# Editing a minibinder against a Mucilaginibacter DUF4251 protein

The starting design was a 64-residue minibinder with two helices that lay against the strands and neighbouring loops of its target, a DUF4251 domain-containing protein from Mucilaginibacter. All structures and outcomes here were predicted by computation, and none came from an assay.

Target sequence: MKHLLLTALLFCFASTGFAQTNLISYDDLSYLLHNNINKADTFFTAKGHTLVKKDEKKNLRNYSLKIPGGTYVNTNVRVDGRRMYVEMETNELAQYNMIYNSISQYLDKESATPDVQTFTVKDLGVIYVMVNDAVPYNPIRREYTIRIVANKGITAYN

Starting binder: NMTKKEKEAKKEELYEELKELKKELTEVEARMKKNPDNDKIDKLEAKFLKKEIKEVKEELDELD

Folding the sequences together gives this model.
Amino acid sequence: MKHLLLTALLFCFASTGFAQTNLISYDDLSYLLHNNINKADTFFTAKGHTLVKKDEKKNLRNYSLKIPGGTYVNTNVRVDGRRMYVEMETNELAQYNMIYNSISQYLDKESATPDVQTFTVKDLGVIYVMVNDAVPYNPIRREYTIRIVANKGITAYN
Amino acid sequence: NMTKKEKEAKKEELYEELKELKKELTEVEARMKKNPDNDKIDKLEAKFLKKEIKEVKEELDELD
Repeated sequence: MKHLLLTALLFCFASTGFAQTNLISYDDLSYLLHNNINKADTFFTAKGHTLVKKDEKKNLRNYSLKIPGGTYVNTNVRVDGRRMYVEMETNELAQYNMIYNSISQYLDKESATPDVQTFTVKDLGVIYVMVNDAVPYNPIRREYTIRIVANKGITAYN
Repeated sequence: NMTKKEKEAKKEELYEELKELKKELTEVEARMKKNPDNDKIDKLEAKFLKKEIKEVKEELDELD
């Protein structure tokens, strides 16, 4: 009995403990999208991402995280027309899975194409997911693009 | 039952939204021309923006 309980506890801890603290969860993105772009700098830097470009004319900010081992997460945040656009490009599988597993139920089959999956999230917006193919017998690291177009009116103005 | 003043305020809001949507569509279409080998998401976004533009125009027509 104690061994089964300890094993179950270790399994639960291991499942929650494999998420990297530097990665951006779906809940993190949802928080950002419901706030204003001014919170983006604090949010991404607290996660260890570096601001690499700020274009005030376009109201655009680019953040980058380089992960030991050669993976990366690049995030573009832009506000235009009272909506936020977030585009994440990454070759870190854990980053992709963290977001995809949270949105998979919202697949919009009417808008999807063979190359791009579209997800419609009622209280957030439209999410586009594209996965660059990997060659199965030649382990080329896959690249993932996740673009979020927020619903109008959910992003706070500054 | 909107007043004339309320209709005019709503129309101004919709014209500004239409202006921003057309700007966004122009930027997406420019990205597609600049990056023709990597435009798959942009094609879907452009289609979505065109739909939003159509909906704003229909809303404007209803206020006349």

On the binder's first helix, Glu17 formed a salt bridge with target Lys152, and Glu24 hydrogen-bonded to target Tyr85. Binder Glu24 and Glu27 lay near the like charge of target Asp80, as binder Arg31 did near target Arg78 and Arg147.

On the second helix, Ile41, Leu44 and Phe48 covered a target patch that included Val116, Val126, Tyr128 and Met130. Salt bridges joined binder Lys40 to target Asp115, binder Asp42 and Glu45 to target Arg147, and binder Glu52 to target Arg83.

Edits are named by binder position. Each mutant was built from and compared with the reference, meaning the best design up to that point.

## 1. E45S

E45S gave a large predicted loss. Binder Glu45, on the second helix, had formed a salt bridge with target Arg147. Serine is short and uncharged, so it probably could not replace that pairing, although the mutant could not be placed reliably enough to read its contacts.

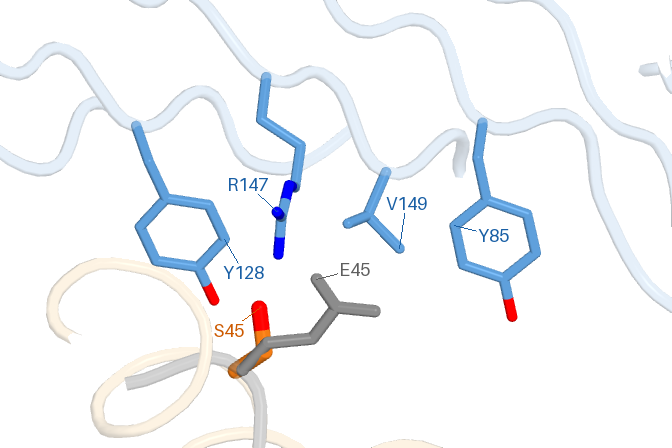
E45S is shown near target Tyr85, Tyr128, Arg147 and Val149, with the old side chain gray, the new one orange and target residues blue, as in all close-ups. Throughout, dashed lines are the polar contacts of just the one model drawn; the text counts only contacts that most of the models share.

## 2. E45W

With E45W, the modelled interaction got much weaker. Tryptophan lay against target Tyr85, Tyr128, Arg147 and Val149 but could not form the salt bridge. New contacts appeared elsewhere, while binder Lys40 lost target Met130 and binder Ile41 lost target Val116. Together with the serine result, this suggested that the acid mattered more than extra surface. The starting design remained the reference.

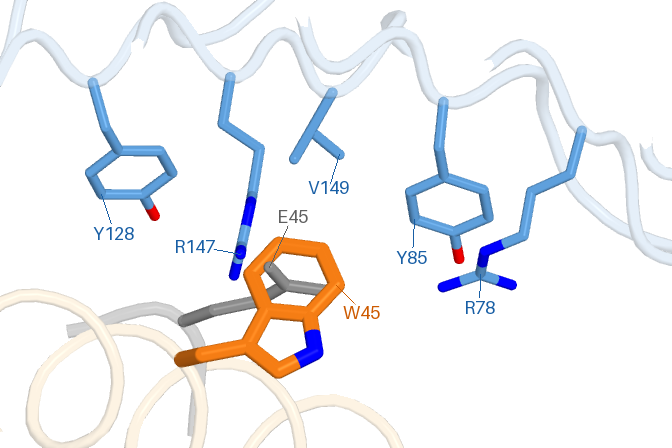
E45W is shown with target Arg78, Tyr85, Tyr128, Arg147 and Val149.

## 3. E20F and D37K

The mutant carrying E20F and D37K was expected to be a stronger binder. On the first helix, Glu20 had only grazed target Asp80 and Gly81, whereas phenylalanine settled against Gly81 and Arg82. A flat ring suits the exposed backbone of a glycine, and the swap also removed an acid near Asp80. Position 37, in the binder's loop, made no lasting target contact with either side chain. The contacts pointed to Phe20, but neither edit was tried alone. Both entered the new reference.

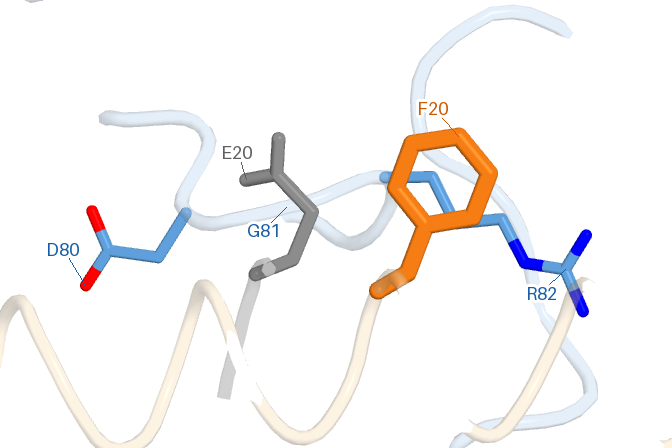
E20F is shown beside target Asp80, Gly81 and Arg82.

## 4. I41Y

A large predicted loss followed I41Y. Binder Ile41, on the second helix, had nestled among target Val116, Tyr128, Met130, Thr145 and Arg147. The mutant had no dependable binding position. Tyrosine's long ring and polar tip may have been too much for a space so closely surrounded.

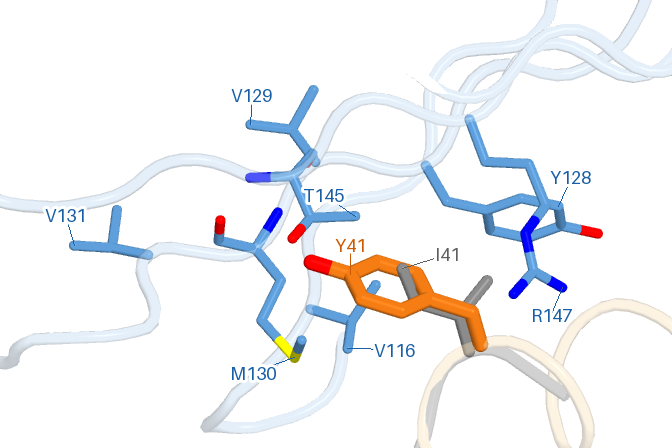
I41Y, laid onto the earlier design's pose, is shown with target Val116, Tyr128, Val129, Met130, Val131, Thr145 and Arg147.

## 5. E24Y

E24Y made the modelled interaction much weaker. In the reference, binder Glu24 reached from the first helix to target Asp80, Gly81, Arg83 and Tyr85, with a salt bridge to Arg83 and a hydrogen bond to Tyr85. Tyrosine rested against Arg78 and Tyr85 without either bond, and binder Phe20 shifted from target Arg82 toward Asp80. A new salt bridge from binder Glu27 to target Arg78 apparently did not compensate.

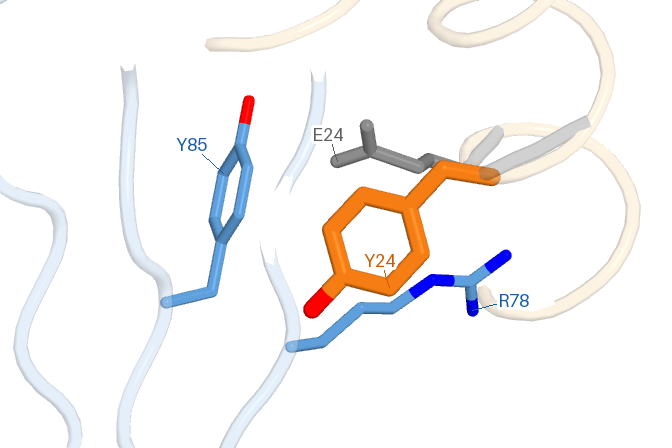
E24Y is shown with target Arg78 and Tyr85, with the old binder laid onto the new pose.

## 6. E17A

The E17A mutant was expected to be a far weaker binder. Glu17, on the binder's first helix, had leaned against target Lys152 and paired with its charge. Alanine has neither the reach nor the charge to do so, and the mutant's placement became uncertain. The salt bridge therefore looked like an important anchor.

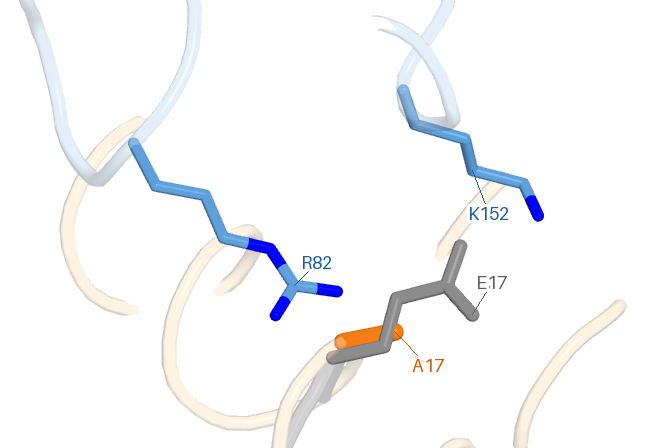
E17A, laid onto the earlier design's pose, is shown with target Arg82 and Lys152.

## 7. I41F and L49N

Together, I41F and L49N produced a large predicted loss. Both sat on the second helix, where Ile41 was surrounded by target side chains and Leu49 only brushed target Arg83 and Tyr85. No trustworthy pose emerged. Crowding by the ring at position 41 would agree with the tyrosine result, but the polar asparagine may also have contributed.

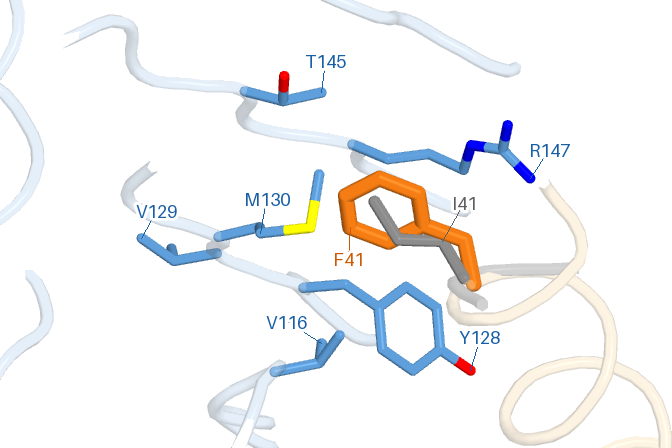
I41F is shown with target Val116, Tyr128, Val129, Met130, Thr145 and Arg147.

## 8. E16Q

E16Q weakened the modelled interaction. Binder Glu16, on the first helix, had made only glancing contact with target Arg82, and glutamine made no consistent contact. So small a change explained little, though the acid may have attracted the arginine from a distance.

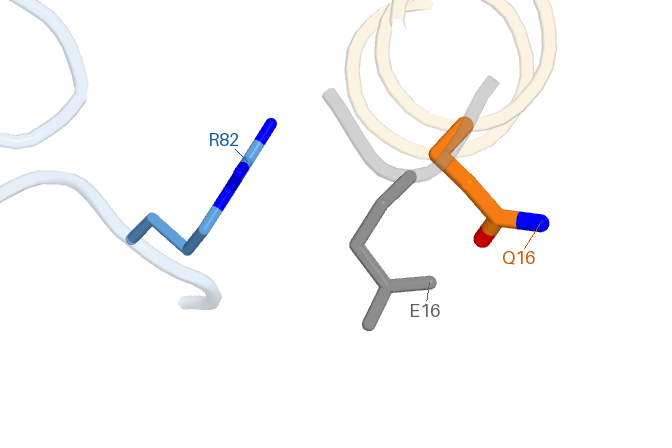
E16Q is shown near target Arg82.

## 9. E24K

For E24K, the predicted loss was large. Lysine still touched target Tyr85, but it gave up the hydrogen bond and the Arg83 salt bridge, and brought a positive charge near target Arg78. Other contacts rearranged, including new salt bridges from binder Glu17 to target Arg83 and from binder Lys23 to target Asp80. Both substitutions at position 24 suggested that the surrounding arginines favored an acid, despite nearby Asp80.

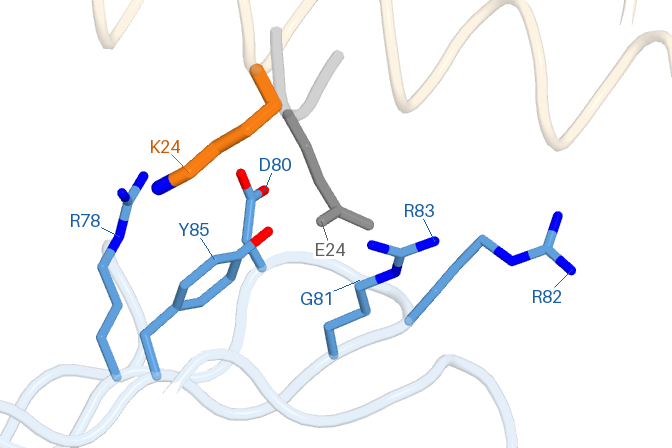
E24K is shown with target Arg78, Asp80, Gly81, Arg82, Arg83 and Tyr85.

## 10. L44V

L44V was expected to give a weaker binder. Leu44, on the second helix, had spanned target Thr113, Val116 and Tyr128. The shorter valine kept the last two but lost Thr113, while binder Glu45 gained contact with target Tyr128. Valine probably filled this surface less well, and it is also a poorer helix former.

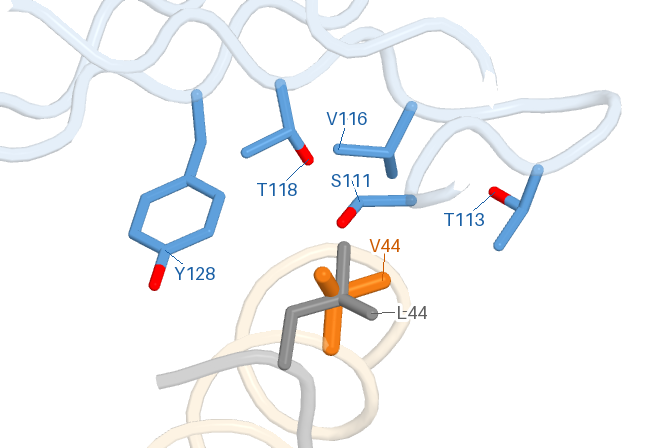
L44V is shown with target Ser111, Thr113, Val116, Thr118 and Tyr128.

## 11. R31P and L44E

With R31P and L44E, the modelled interaction got weaker. Proline removed binder Arg31 from the like charges of target Arg78 and Arg147, but also cost its salt bridge to target Asp80 and may have distorted the first helix. Glu44 lost target Thr113 and put a charge against Val116 and Tyr128. The binder's loop gained polar contacts with target Glu87 and Glu89, while binder Phe20 lost target Gly81. Either edit could have been responsible.

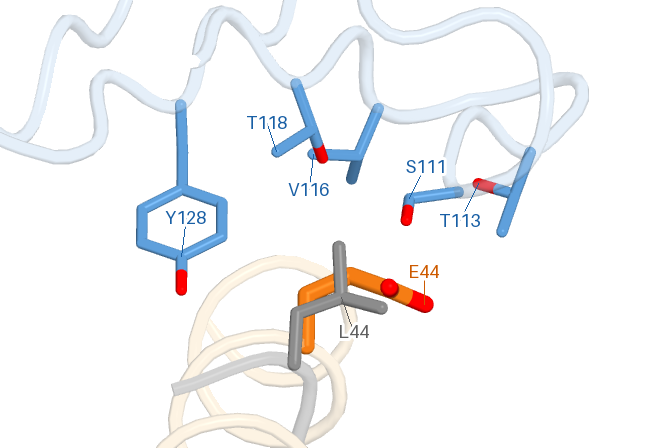
L44E is shown with target Ser111, Thr113, Val116, Thr118 and Tyr128.

## 12. L44K

L44K brought a large predicted loss. Lysine kept leucine's contacts with target Thr113, Val116 and Tyr128, and added a hydrogen bond to the backbone of target Ser111. That bond apparently did not repay the cost of laying a flexible, charged side chain on a largely nonpolar patch.

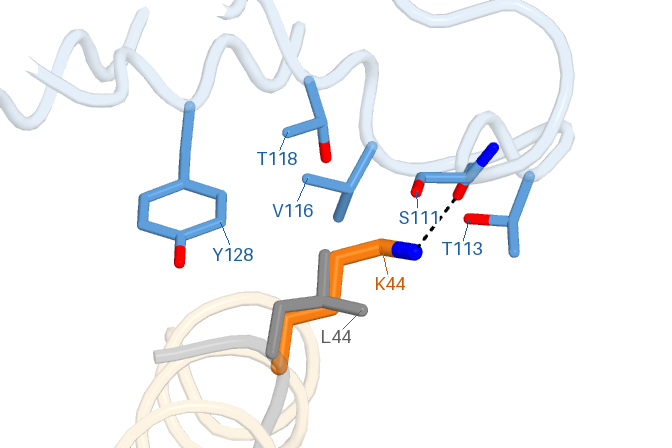
L44K is shown with target Ser111, Thr113, Val116, Thr118 and Tyr128.

## 13. I41V and E45P

Combining I41V with E45P was expected to yield a much weaker binder. Valine shortened the side chain that sat between target Val116, Tyr128 and Met130. Proline removed the acid that had bonded to target Tyr85 and Arg147, and probably disrupted the second helix. The complex could not be modelled with confidence, and the effect of valine alone remained unknown.

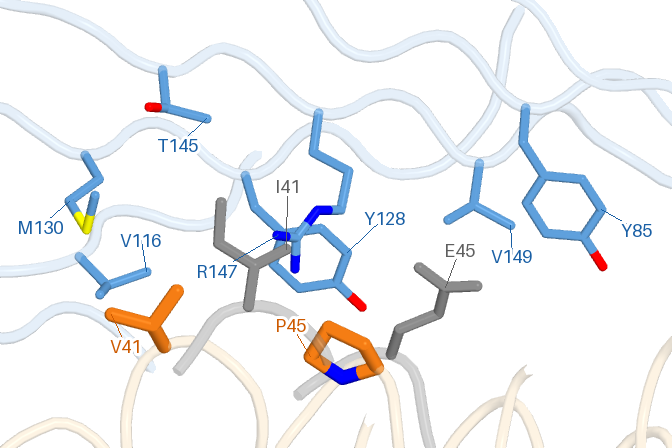
I41V and E45P are shown with target Tyr85, Val116, Tyr128, Met130, Thr145, Arg147 and Val149.

## 14. L44I

The modelled interaction got weaker with L44I. Isoleucine touched the same target residues as leucine, Thr113, Val116 and Tyr128, so the contacts did not explain the result. Across the substitutions at this position, the likeliest reading was that both leucine's shape and its nonpolar character mattered.

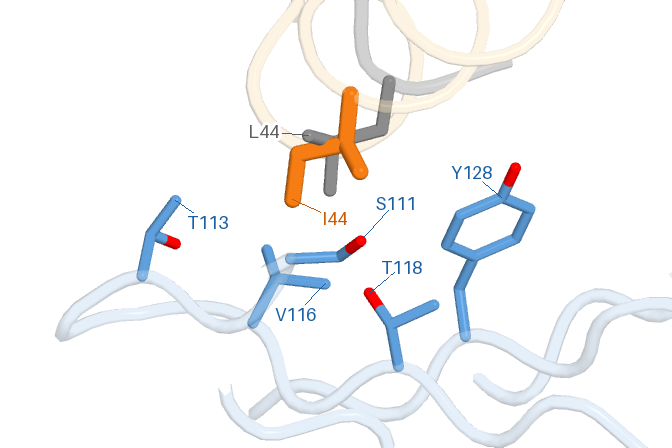
L44I is shown with target Ser111, Thr113, Val116, Thr118 and Tyr128.

## 15. L21D

L21D gave a predicted gain. Binder Leu21, on the first helix, had rested against target Lys152, whereas aspartate formed a salt bridge with target Arg82. Binder Glu52 also paired with Arg82, binder Phe20 reached target Asp80, and binder Glu45 reached target Val149. Binder Arg31 no longer sat close to target Arg78. An acid seemed to suit these positively charged loops better than a hydrocarbon, and this mutant became the reference.

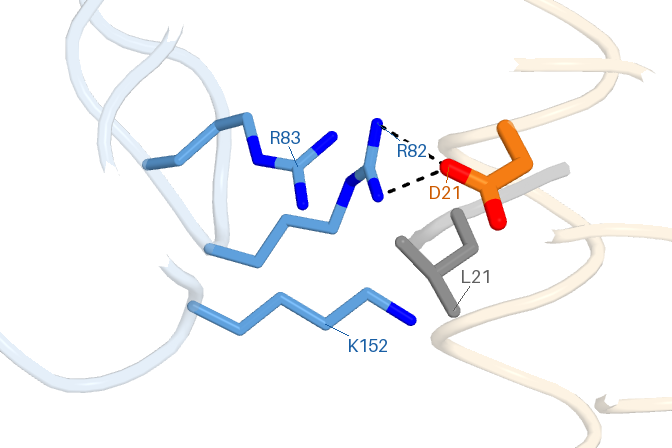
L21D is shown with target Arg82, Arg83 and Lys152.

## 16. E17D

With E17D, the modelled interaction got stronger. Binder Glu17 had engaged target Lys152, while the shorter aspartate touched and formed salt bridges with both Lys152 and Arg82. Binder Asp21 and Glu52 gave up their own pairings with Arg82. Unlike alanine, aspartate kept the charge, and it seemed to hold it in a better place between the target's basic side chains. The edit was carried into the reference.

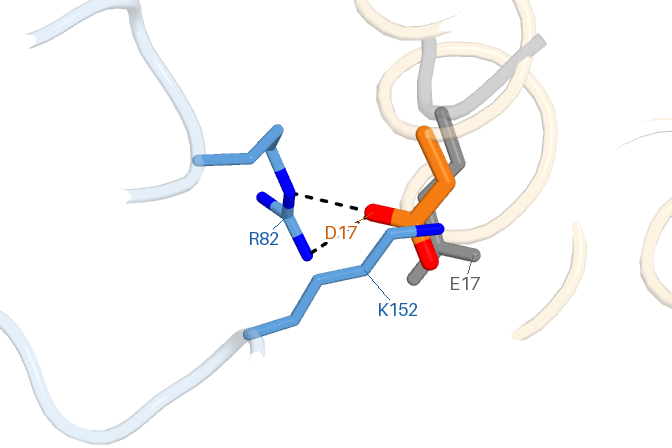
E17D is shown with target Arg82 and Lys152.

## 17. E13D

E13D left the modelled interaction essentially unchanged. Binder Glu13, on the first helix, had scarcely reached target Arg82, while aspartate made a salt bridge and a backbone hydrogen bond with it. The added contacts did not account for the flat result, though Arg82 already had a partner in binder Asp17. The edit was not kept.

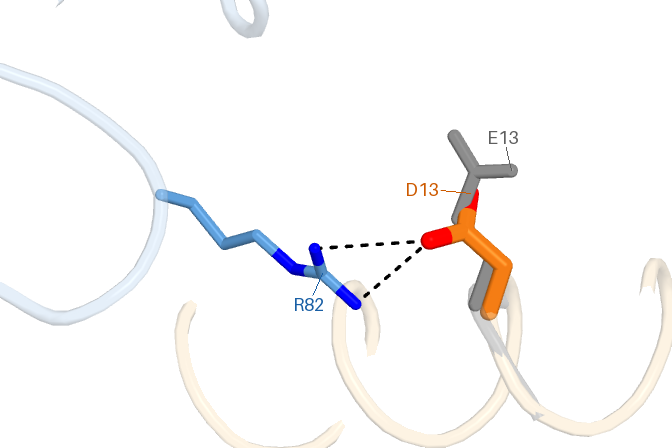
E13D is shown beside target Arg82.

## 18. K40I

The K40I mutant was expected to be a weaker binder. Lys40, on the second helix, had lain along target Asp115 and Met130 and formed a salt bridge with Asp115. Isoleucine touched Asp115 and Val116 but offered the acid no opposite charge, a plausible cause. Farther away, binder Asp21 and Glu52 lost their salt bridges to target Lys152, and binder Arg31 again approached target Arg78.

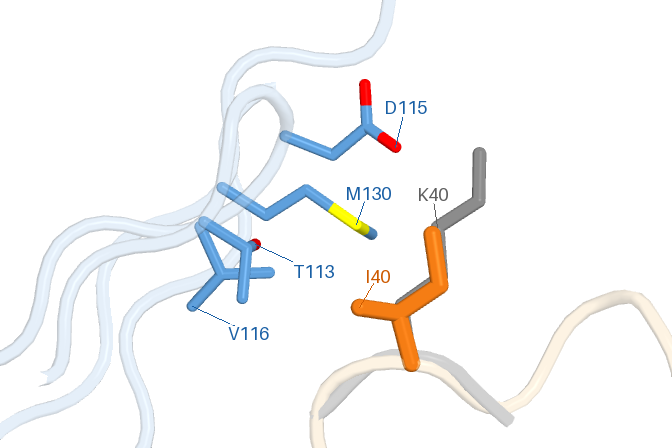
K40I is shown with target Thr113, Asp115, Val116 and Met130.

## 19. E27Q and F48K

E27Q with F48K resulted in a predicted loss. On the first helix, Glu27 had no persistent target contact in the reference, and glutamine just skimmed target Arg78. On the second, lysine kept phenylalanine's contact with target Val126 but replaced a nonpolar ring with a positive charge. Binder Asp17 lost its salt bridge to target Lys152, and binder Glu45 lost target Val149. F48K was the likelier cause, although the edits were not separated.

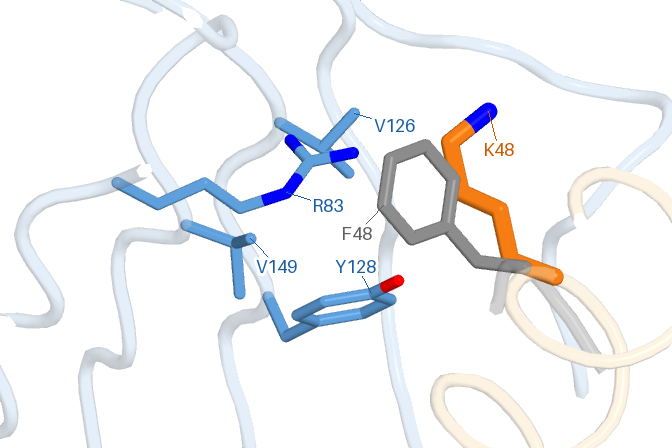
F48K is shown with target Arg83, Val126, Tyr128 and Val149.

## The final design

The best design was mutant 16, which carried E17D, E20F, L21D and D37K. It was expected to be a much stronger binder than the start, and its interface was modelled with confidence.

Final binder: NMTKKEKEAKKEELYEDLKFDKKELTEVEARMKKNPKNDKIDKLEAKFLKKEIKEVKEELDELD

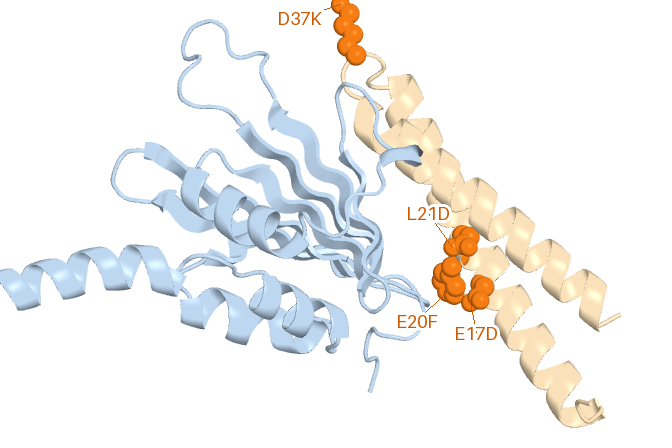
The whole final complex is shown with the target pale blue, the binder pale orange and the side chains that differ from the start as orange spheres.

## What this target wants from a binder

On the first helix, the predictions favored acids facing the target's basic residues. In the final model, binder Asp17 paired with target Arg82 and Lys152, binder Asp21 with Lys152, and binder Glu24 with Arg78 while touching Tyr85. Glu16 was also preferred to glutamine. Binder Phe20 covered the target loop from Asp80 to Arg82, though its benefit was never separated from that of Lys37.

On the second helix, the predictions favored the original nonpolar residues: Ile41 between target Val116, Tyr128 and Met130, Leu44 across target Thr113, Val116 and Tyr128, and, less certainly, Phe48 on target Val126. Around them, they favored binder Lys40 for target Asp115 and binder Glu45 for target Arg147. Binder Asp42 and Glu52 supplied further salt bridges but were never edited.

The predictions argued against removing the acids at positions 17, 24 and 45, putting a ring at 41, and replacing Leu44, even with isoleucine. Helical prolines appeared only in paired edits, each a predicted loss. Added contacts alone were a poor guide, and the favored side chains were those that matched the local charge and shape.